# Mutating a nanobody against Rpo11

The target is DNA-directed RNA polymerase subunit Rpo11.

Target sequence: MKVEILEYNGPEIKIKVDENHTLCNLLVDEIRRDKAVVVSTYKREHPLKNEFIILIKTRAKDTKKVLKEGIERTIERLNEFLKAFESS

Starting nanobody, numbered sequentially along the chain: QVQLVESGGGLVQAGGTLKLSCAASGSGASILLGAWYRQAPGKQRELVASIATELVIRYADSVKGRFTISKDNAENTLYLRMNSLKPEDTAVYYCKAYVYYYDDAPNYWGQGTQVTVSS

Structure prediction before any mutation:
Amino acid sequence: MKVEILEYNGPEIKIKVDENHTLCNLLVDEIRRDKAVVVSTYKREHPLKNEFIILIKTRAKDTKKVLKEGIERTIERLNEFLKAFESS
Amino acid sequence: QVQLVESGGGLVQAGGTLKLSCAASGSGASILLGAWYRQAPGKQRELVASIATELVIRYADSVKGRFTISKDNAENTLYLRMNSLKPEDTAVYYCKAYVYYYDDAPNYWGQGTQVTVSS
Repeated sequence: MKVEILEYNGPEIKIKVDENHTLCNLLVDEIRRDKAVVVSTYKREHPLKNEFIILIKTRAKDTKKVLKEGIERTIERLNEFLKAFESS
Repeated sequence: QVQLVESGGGLVQAGGTLKLSCAASGSGASILLGAWYRQAPGKQRELVASIATELVIRYADSVKGRFTISKDNAENTLYLRMNSLKPEDTAVYYCKAYVYYYDDAPNYWGQGTQVTVSS
């Protein structure tokens, strides 16, 4: 997963990622579980490319911290999925 | 319909290197999870490596440090780079992928590619 920061000002961050709908949805959902988060959404940038824009807004919490913690939880979930996939 | 097409197998001397490729054919297909398995003659198929993202990778102990799994999302291709090959690595190598396609995400298997490591 390649991550490019497009905009950042503390409580707001916009990033571009080169992943898929399922991974973007999982990440956005994990971030949304942090009670400081007001907005956690994603959209496909181009219909024919695996490039997605993620927008995160918080009341005051640093969005870089929120993103880091959300990625860590997403990695844990992906490890669980990968173990299940290996046995299927 | 999605097909997984393996390539890059062949005959190599011990200590050599090979790079296996597994391309998902089909417009709009996207590899979400990938793995390589191998089956030597007379043995059960075994997991070699698996990947979800560059940060979520698993290896069999027997290949750790020698093999590298990777995924190219733009090319929709799964790779296995095999360094320091040993005769014990001789097997048919199979790719497996969990592929997203039109809101359906079944598992797919390749047909296999032979790797032979001579002493």

Every structure and binding effect here comes from computer prediction, so treat each as an informed guess rather than a measurement.

## Step 1: S50F+T53K

Does S50F+T53K strengthen binding to the target? Prediction: no, binding gets far weaker.

The binder's Ser50, in CDR2, rests against target Leu82 and hydrogen-bonds to Glu86, while its Thr53 only grazes the target. The variant has no reliable binding pose. A rigid ring or a long, charged lysine may not fit here, so the starting design remains the incumbent.

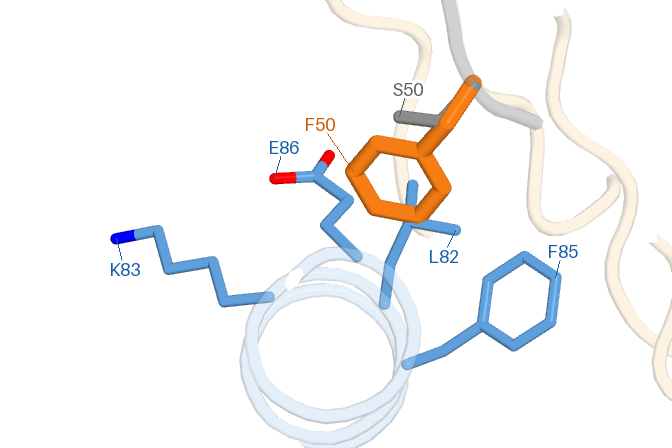
S50F overlaid on the earlier pose near target Leu82, Lys83, Phe85 and Glu86, with the old side chain gray, the new orange and target residues blue. These views use one predicted model apiece and draw its polar contacts as dashes; a bond that most other predictions lack is treated as absent in the text.

## Step 2: S50G+Y98I

Does S50G+Y98I show enhanced affinity over the incumbent? Prediction: no, it is comparable.

Glycine gives up the hydrogen bond to target Glu86, and in CDR3, Ile98 meets target Phe85 as tyrosine did. The binder's Asn107 loses its contacts while its Glu54 gains a bond to target Met1, so the changes may offset each other. Neither mutation is kept.

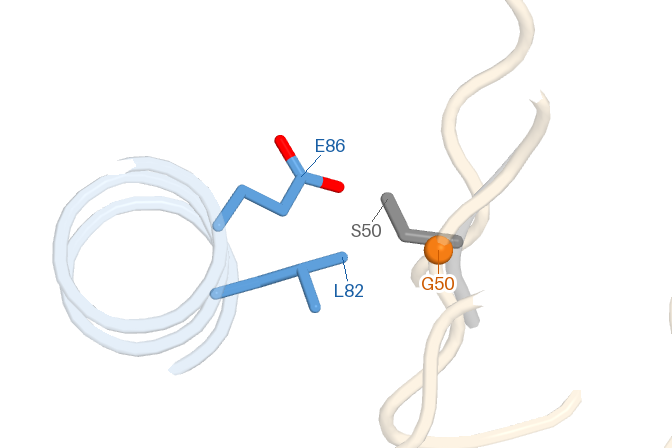
S50G beside target Leu82 and Glu86.

## Step 3: I31L+A97V

What does I31L+A97V do to the strength of the complex? Prediction: nothing notable.

Both positions are peripheral. In CDR1, Leu31 loses isoleucine's faint touch on target Asn20, and in CDR3, Val97 skims target Phe85 just as alanine does. The incumbent stays.

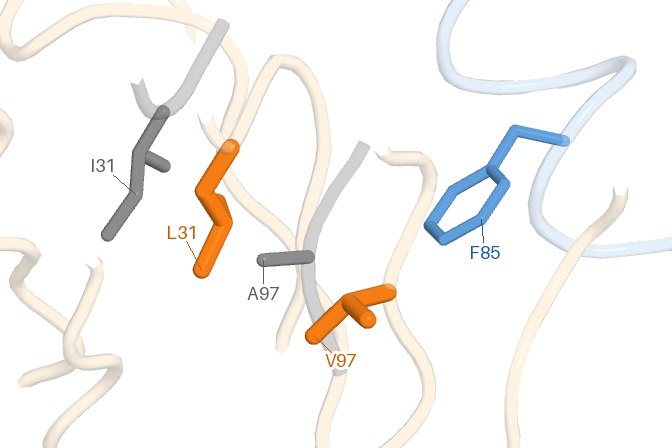
I31L+A97V, with target Phe85.

## Step 4: Y100E+P106H

If we make Y100E+P106H, do we lose affinity? Prediction: no, we gain it.

Neither original CDR3 residue has a lasting target contact. Glu100 now hydrogen-bonds to target Thr22, a natural partner for a carboxylate, and the binder's Glu54 bonds to the backbone of target Met1. His106 stays out of contact. Glutamate is the likelier contributor, though it is not tested alone. Both mutations enter the incumbent.

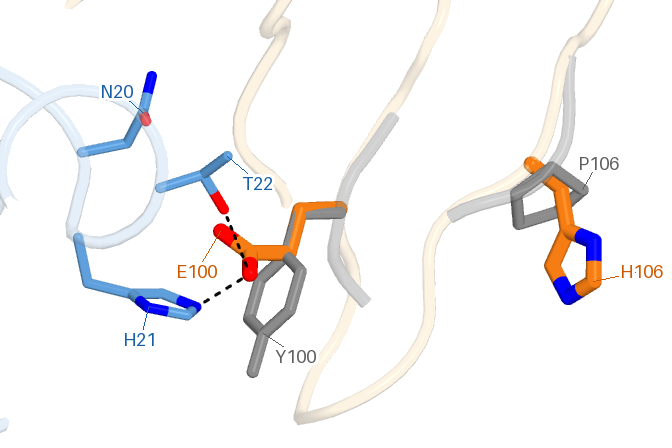
Y100E+P106H, with target Asn20, His21 and Thr22.

## Step 5: Y98L

Judge Y98L: does binding to the target drop? Prediction: no, it holds steady.

Leucine takes over tyrosine's contact with target Phe85, suggesting that hydrophobic surface is enough here, with or without a ring. Tyr98 is retained.

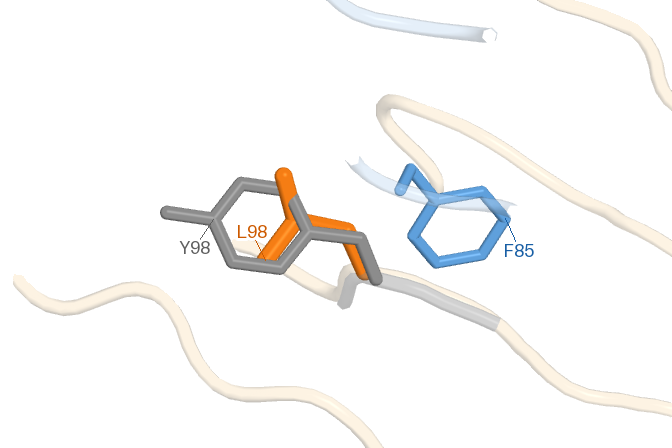
Y98L against target Phe85.

## Step 6: L32I+D103G

What's the binding verdict on L32I+D103G? Prediction: favorable, with stronger binding.

Ile32 in CDR1 lies against target Asn20 and Thr22, as leucine did, and CDR3 position 103 has no steady contact before or after. The binder's framework Asn73 gains a backbone hydrogen bond to target Asn50. The mutated residues' own contacts don't explain the gain, but both are carried forward.

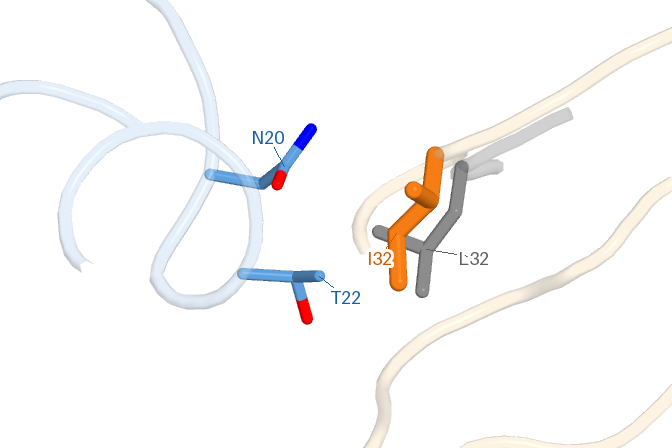
L32I beside target Asn20 and Thr22.

## Step 7: A29G+I51R

Does A29G+I51R strengthen binding? Prediction: no, binding gets weaker.

Gly29 in CDR1 loses alanine's slight contact with target Asn50, while Arg51 in CDR2 only brushes target Leu82, like isoleucine. Elsewhere, target Glu19 loses its salt bridge to framework Lys71 and its hydrogen bond to framework Asn73. That indirect damage may explain the decline, and the pair is dropped.

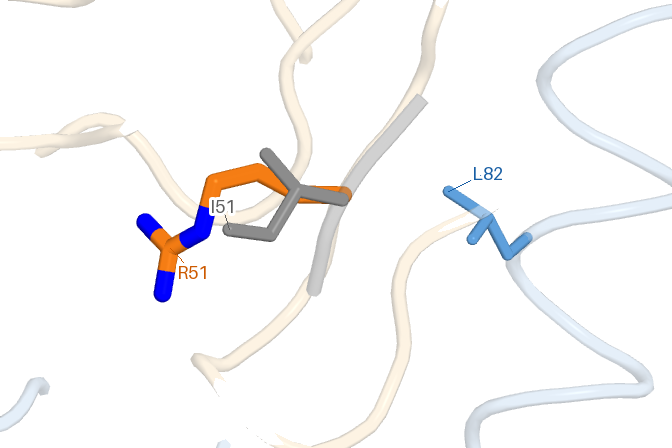
I51R near target Leu82.

## Step 8: A35G+I51L

Does A35G+I51L show enhanced affinity over the incumbent? Prediction: no, it is comparable.

Removing the methyl group of CDR1's Ala35 loosens contact with target Phe85, apparently at little cost. Leu51 stays as marginal to target Leu82 as isoleucine. The incumbent stands.

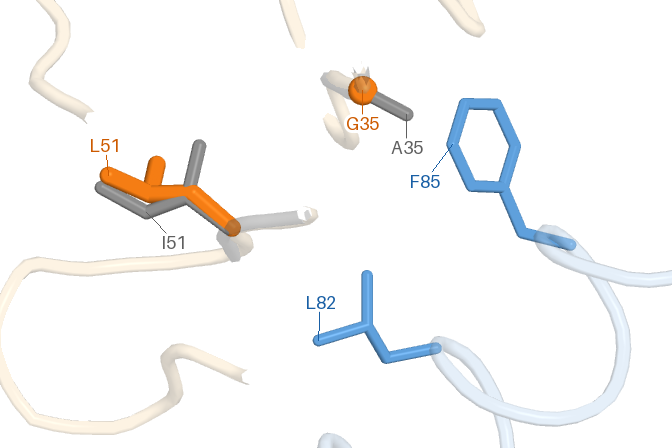
A35G+I51L, with target Leu82 and Phe85.

## Step 9: S30A+R58P

What does S30A+R58P do to the strength of the complex? Prediction: it weakens it.

Ala30 in CDR1 cannot make serine's hydrogen bond to target Asn50. In CDR2, Arg58 spans target Leu82, Lys83 and Glu86, forming a salt bridge with the last; proline reaches only Leu82. The binder's Val56 also slips off target Leu78, hinting that proline distorts the backbone. Either mutation could be responsible, and neither is kept.

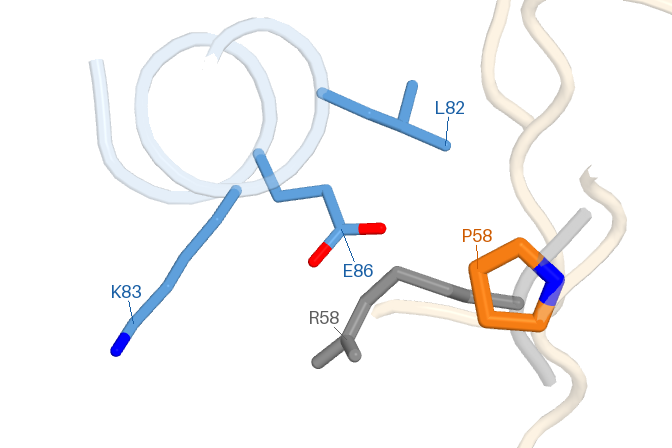
R58P beside target Leu82, Lys83 and Glu86.

## Step 10: S30L

If we make S30L, do we lose affinity? Prediction: yes, affinity falls.

Leucine trades serine's hydrogen bond to target Asn50 for contact with target Asn20. A bulky, greasy side chain probably sits poorly between these polar loop residues. The incumbent is unchanged.

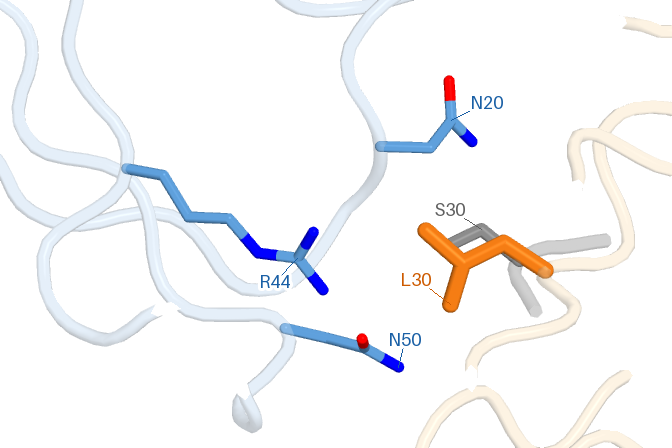
S30L among target Asn20, Arg44 and Asn50.

## Step 11: G28V

Judge G28V: does binding drop? Prediction: no, it holds steady.

Valine in CDR1 settles against target Leu48, which glycine hardly reaches. The hydrophobic match looks sensible but brings no clear benefit, so Gly28 stays.

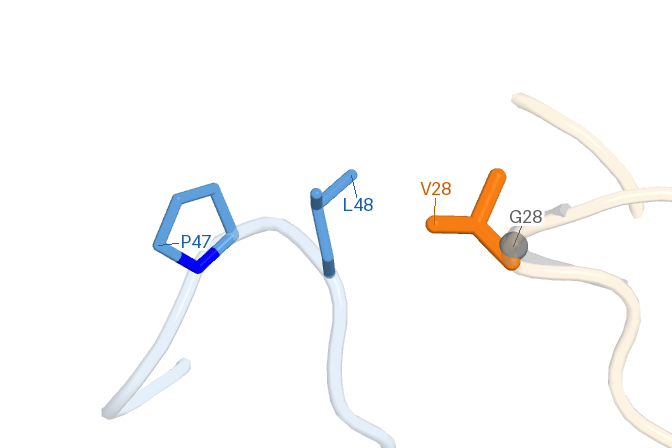
G28V near target Pro47 and Leu48.

## Step 12: S27I+G34D

What's the binding verdict on S27I+G34D? Prediction: unfavorable, with much weaker binding.

In the incumbent's CDR1, Ser27 grazes target Leu48, and Gly34 lies just off target Leu82 and Phe85. The variant finds no dependable pose and is discarded. Aspartate may crowd that hydrophobic patch and bury a charge, though Ile27 could contribute too.

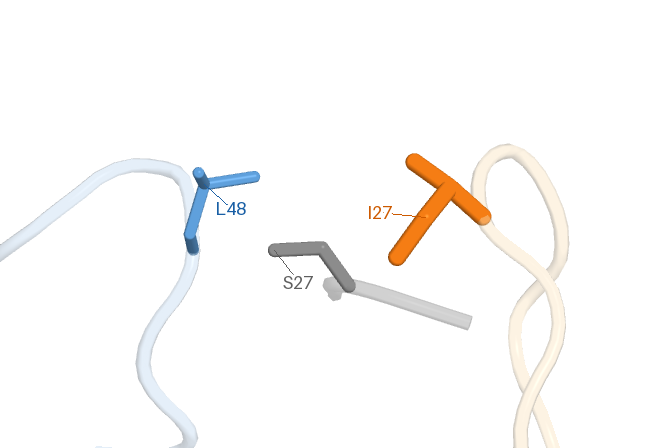
S27I overlaid on the earlier pose near target Leu48.

## Step 13: G28A+K96R

Does G28A+K96R strengthen binding? Prediction: no, it stays about the same.

Ala28 makes no lasting contact with target Leu48. In CDR3, arginine reproduces Lys96's contacts, leaning on target Phe85 and hydrogen-bonding to its backbone and to Ser88. Either long, positive side chain seems to serve, although the binder's Asn107 loses its bond to Ser88. Neither mutation is adopted.

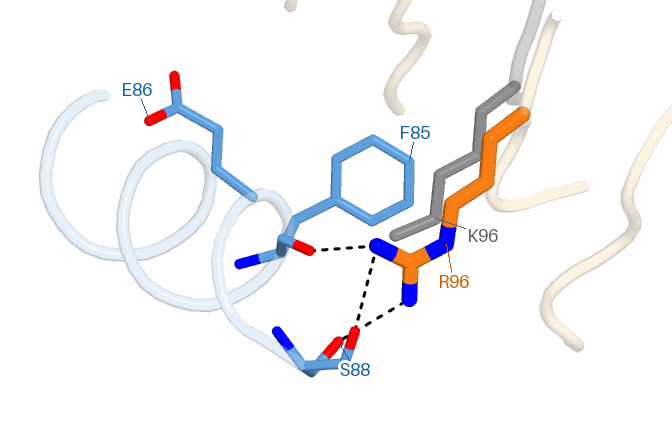
K96R beside target Phe85, Glu86 and Ser88.

## Step 14: S50Q+Y98W

Does S50Q+Y98W show enhanced affinity over the incumbent? Prediction: no, it is comparable.

Gln50 swaps serine's hydrogen bond to target Glu86 for one to the Leu82 backbone, so a longer, flexible polar residue seems to fit. Trp98 covers target Phe85, with no evident reward for its larger ring. The incumbent stays.

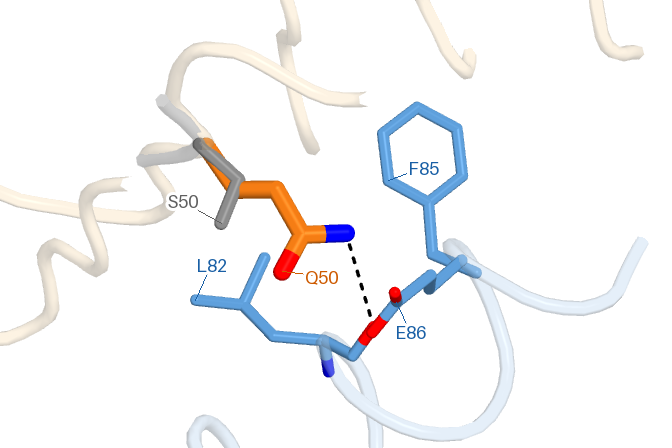
S50Q with target Leu82, Phe85 and Glu86.

## Step 15: S30G

What does S30G do to the strength of the complex? Prediction: it strengthens it.

Serine's hydrogen bond to target Asn50 disappears, but the neighboring binder backbone takes over: Ala29 bonds to target Asn50 and Ile31 to target Asn20. Framework Asn73 also nestles against target Glu19. Glycine probably lets CDR1 bend into a closer fit, which leucine and alanine would not allow. This becomes the incumbent.

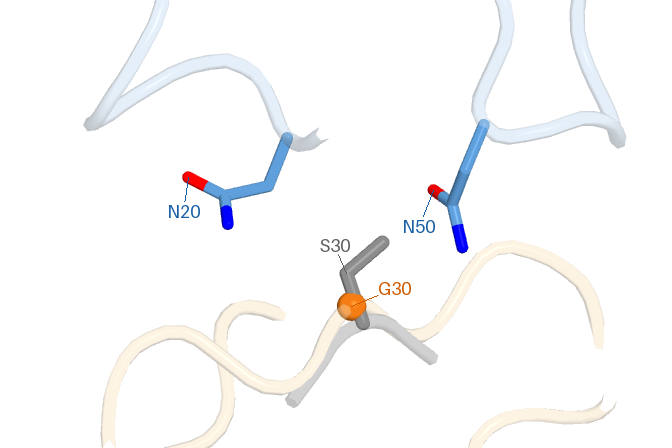
S30G near target Asn20 and Asn50.

## Step 16: L33M

If we make L33M, do we lose affinity? Prediction: no, affinity is kept.

Methionine in CDR1 fills leucine's hydrophobic spot against target Phe81, Leu82 and Phe85. The binder's Glu100 gains a salt bridge to target Arg44, and its Val56 reaches target Leu82, without a clear payoff. Leu33 remains.

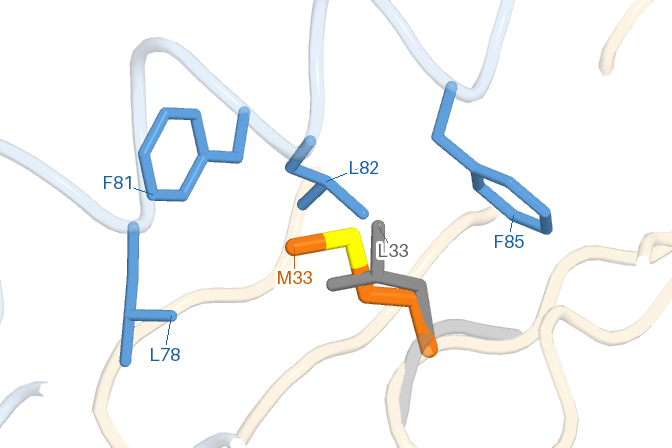
L33M against target Leu78, Phe81, Leu82 and Phe85.

## Step 17: L55E+R58K

Judge L55E+R58K: does binding drop? Prediction: no, it holds steady.

In CDR2, Glu55 keeps leucine's contact with target Ile75 and takes over Glu54's bond to the target Met1 backbone. Lys58 touches only target Leu82, losing the salt bridge to Glu86 but also escaping the like charge of Lys83. These trades may cancel, and the incumbent stands.

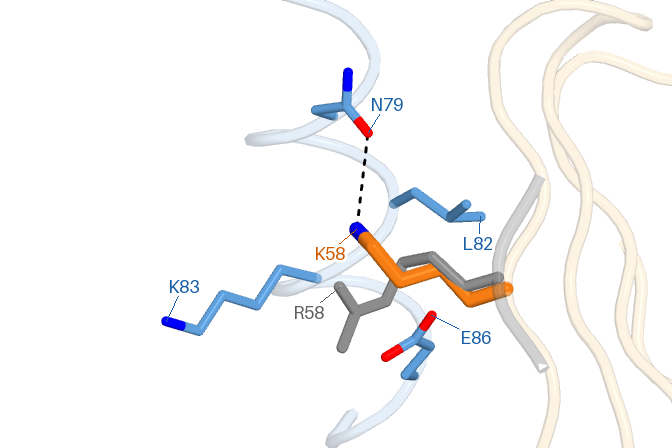
R58K near target Asn79, Leu82, Lys83 and Glu86.

## Step 18: V56I+K96A

What's the binding verdict on V56I+K96A? Prediction: unfavorable, with far weaker binding.

Val56 in CDR2 fits against target Ile75, Leu78 and Asn79, while Lys96 grips target Phe85 and Ser88. No trustworthy pose emerges for the variant, which is set aside. Alanine cannot supply lysine's side-chain hydrogen bonds, a plausible cause, but crowding by isoleucine is also possible.

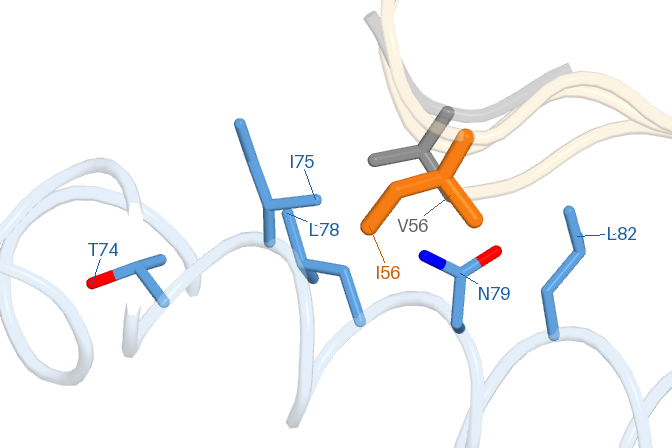
V56I overlaid on the earlier pose near target Thr74, Ile75, Leu78, Asn79 and Leu82.

## Step 19: G34H

Does G34H strengthen binding? Prediction: no, binding gets much weaker.

Histidine itself only skims target Phe85, but contacts fail elsewhere: binder Ala29 with target Asn50, Lys71 with Glu19, and Asn73 with Asp18. Together with the aspartate variant, this suggests position 34 has little room for a side chain. Gly34 stays.

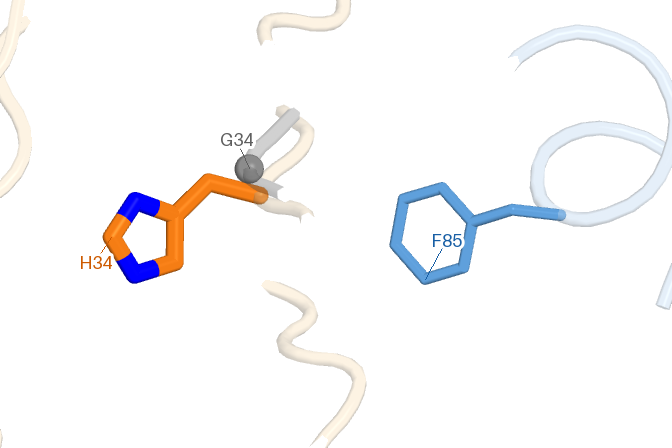
G34H near target Phe85.

## What Rpo11 wants from a binder

The best design is the incumbent from step 15, carrying S30G+L32I+Y100E+D103G+P106H. It is predicted to bind far better than the start, with a confidently modelled interface.

Final sequence: QVQLVESGGGLVQAGGTLKLSCAASGSGAGIILGAWYRQAPGKQRELVASIATELVIRYADSVKGRFTISKDNAENTLYLRMNSLKPEDTAVYYCKAYVEYYGDAHNYWGQGTQVTVSS

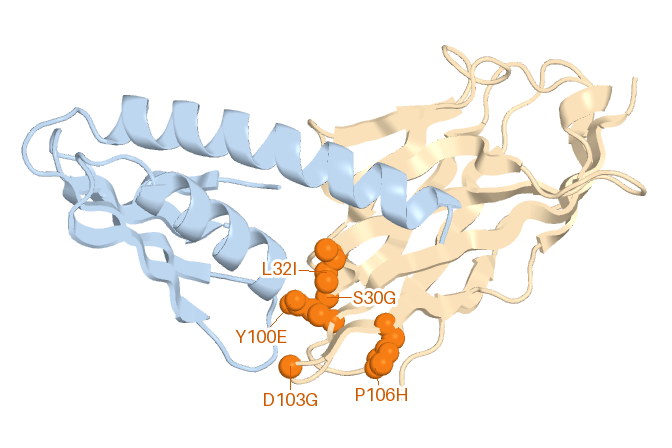
The final complex, with the target pale blue, the binder pale orange and side chains that differ from the start as orange spheres.

The predictions favor hydrophobic cover for the target helix bearing Ile75, Leu78, Phe81, Leu82 and Phe85. That means leucine or methionine at binder position 33, valine at 56, and an aromatic or sizable aliphatic residue at 98. At the helix's end, they favor lysine or arginine at binder position 96 to hydrogen-bond with target Phe85 and Ser88. Binder Ser50 and Arg58 engage target Glu86, but their polar bonds appear replaceable.

Along the target's polar loops, the modelled preference is for glycine at binder position 30, with the adjacent backbone bonding to target Asn20 and Asn50. Binder Glu100 suits target His21 and Thr22, and framework Lys71 and Asn73 should keep their hold on target Glu19.

The predictions argue most directly against bulk at binder positions 30 and 34. S50F+T53K, A29G+I51R, S30A+R58P, S27I+G34D and V56I+K96A are also best avoided, though the blame within each pair is unresolved.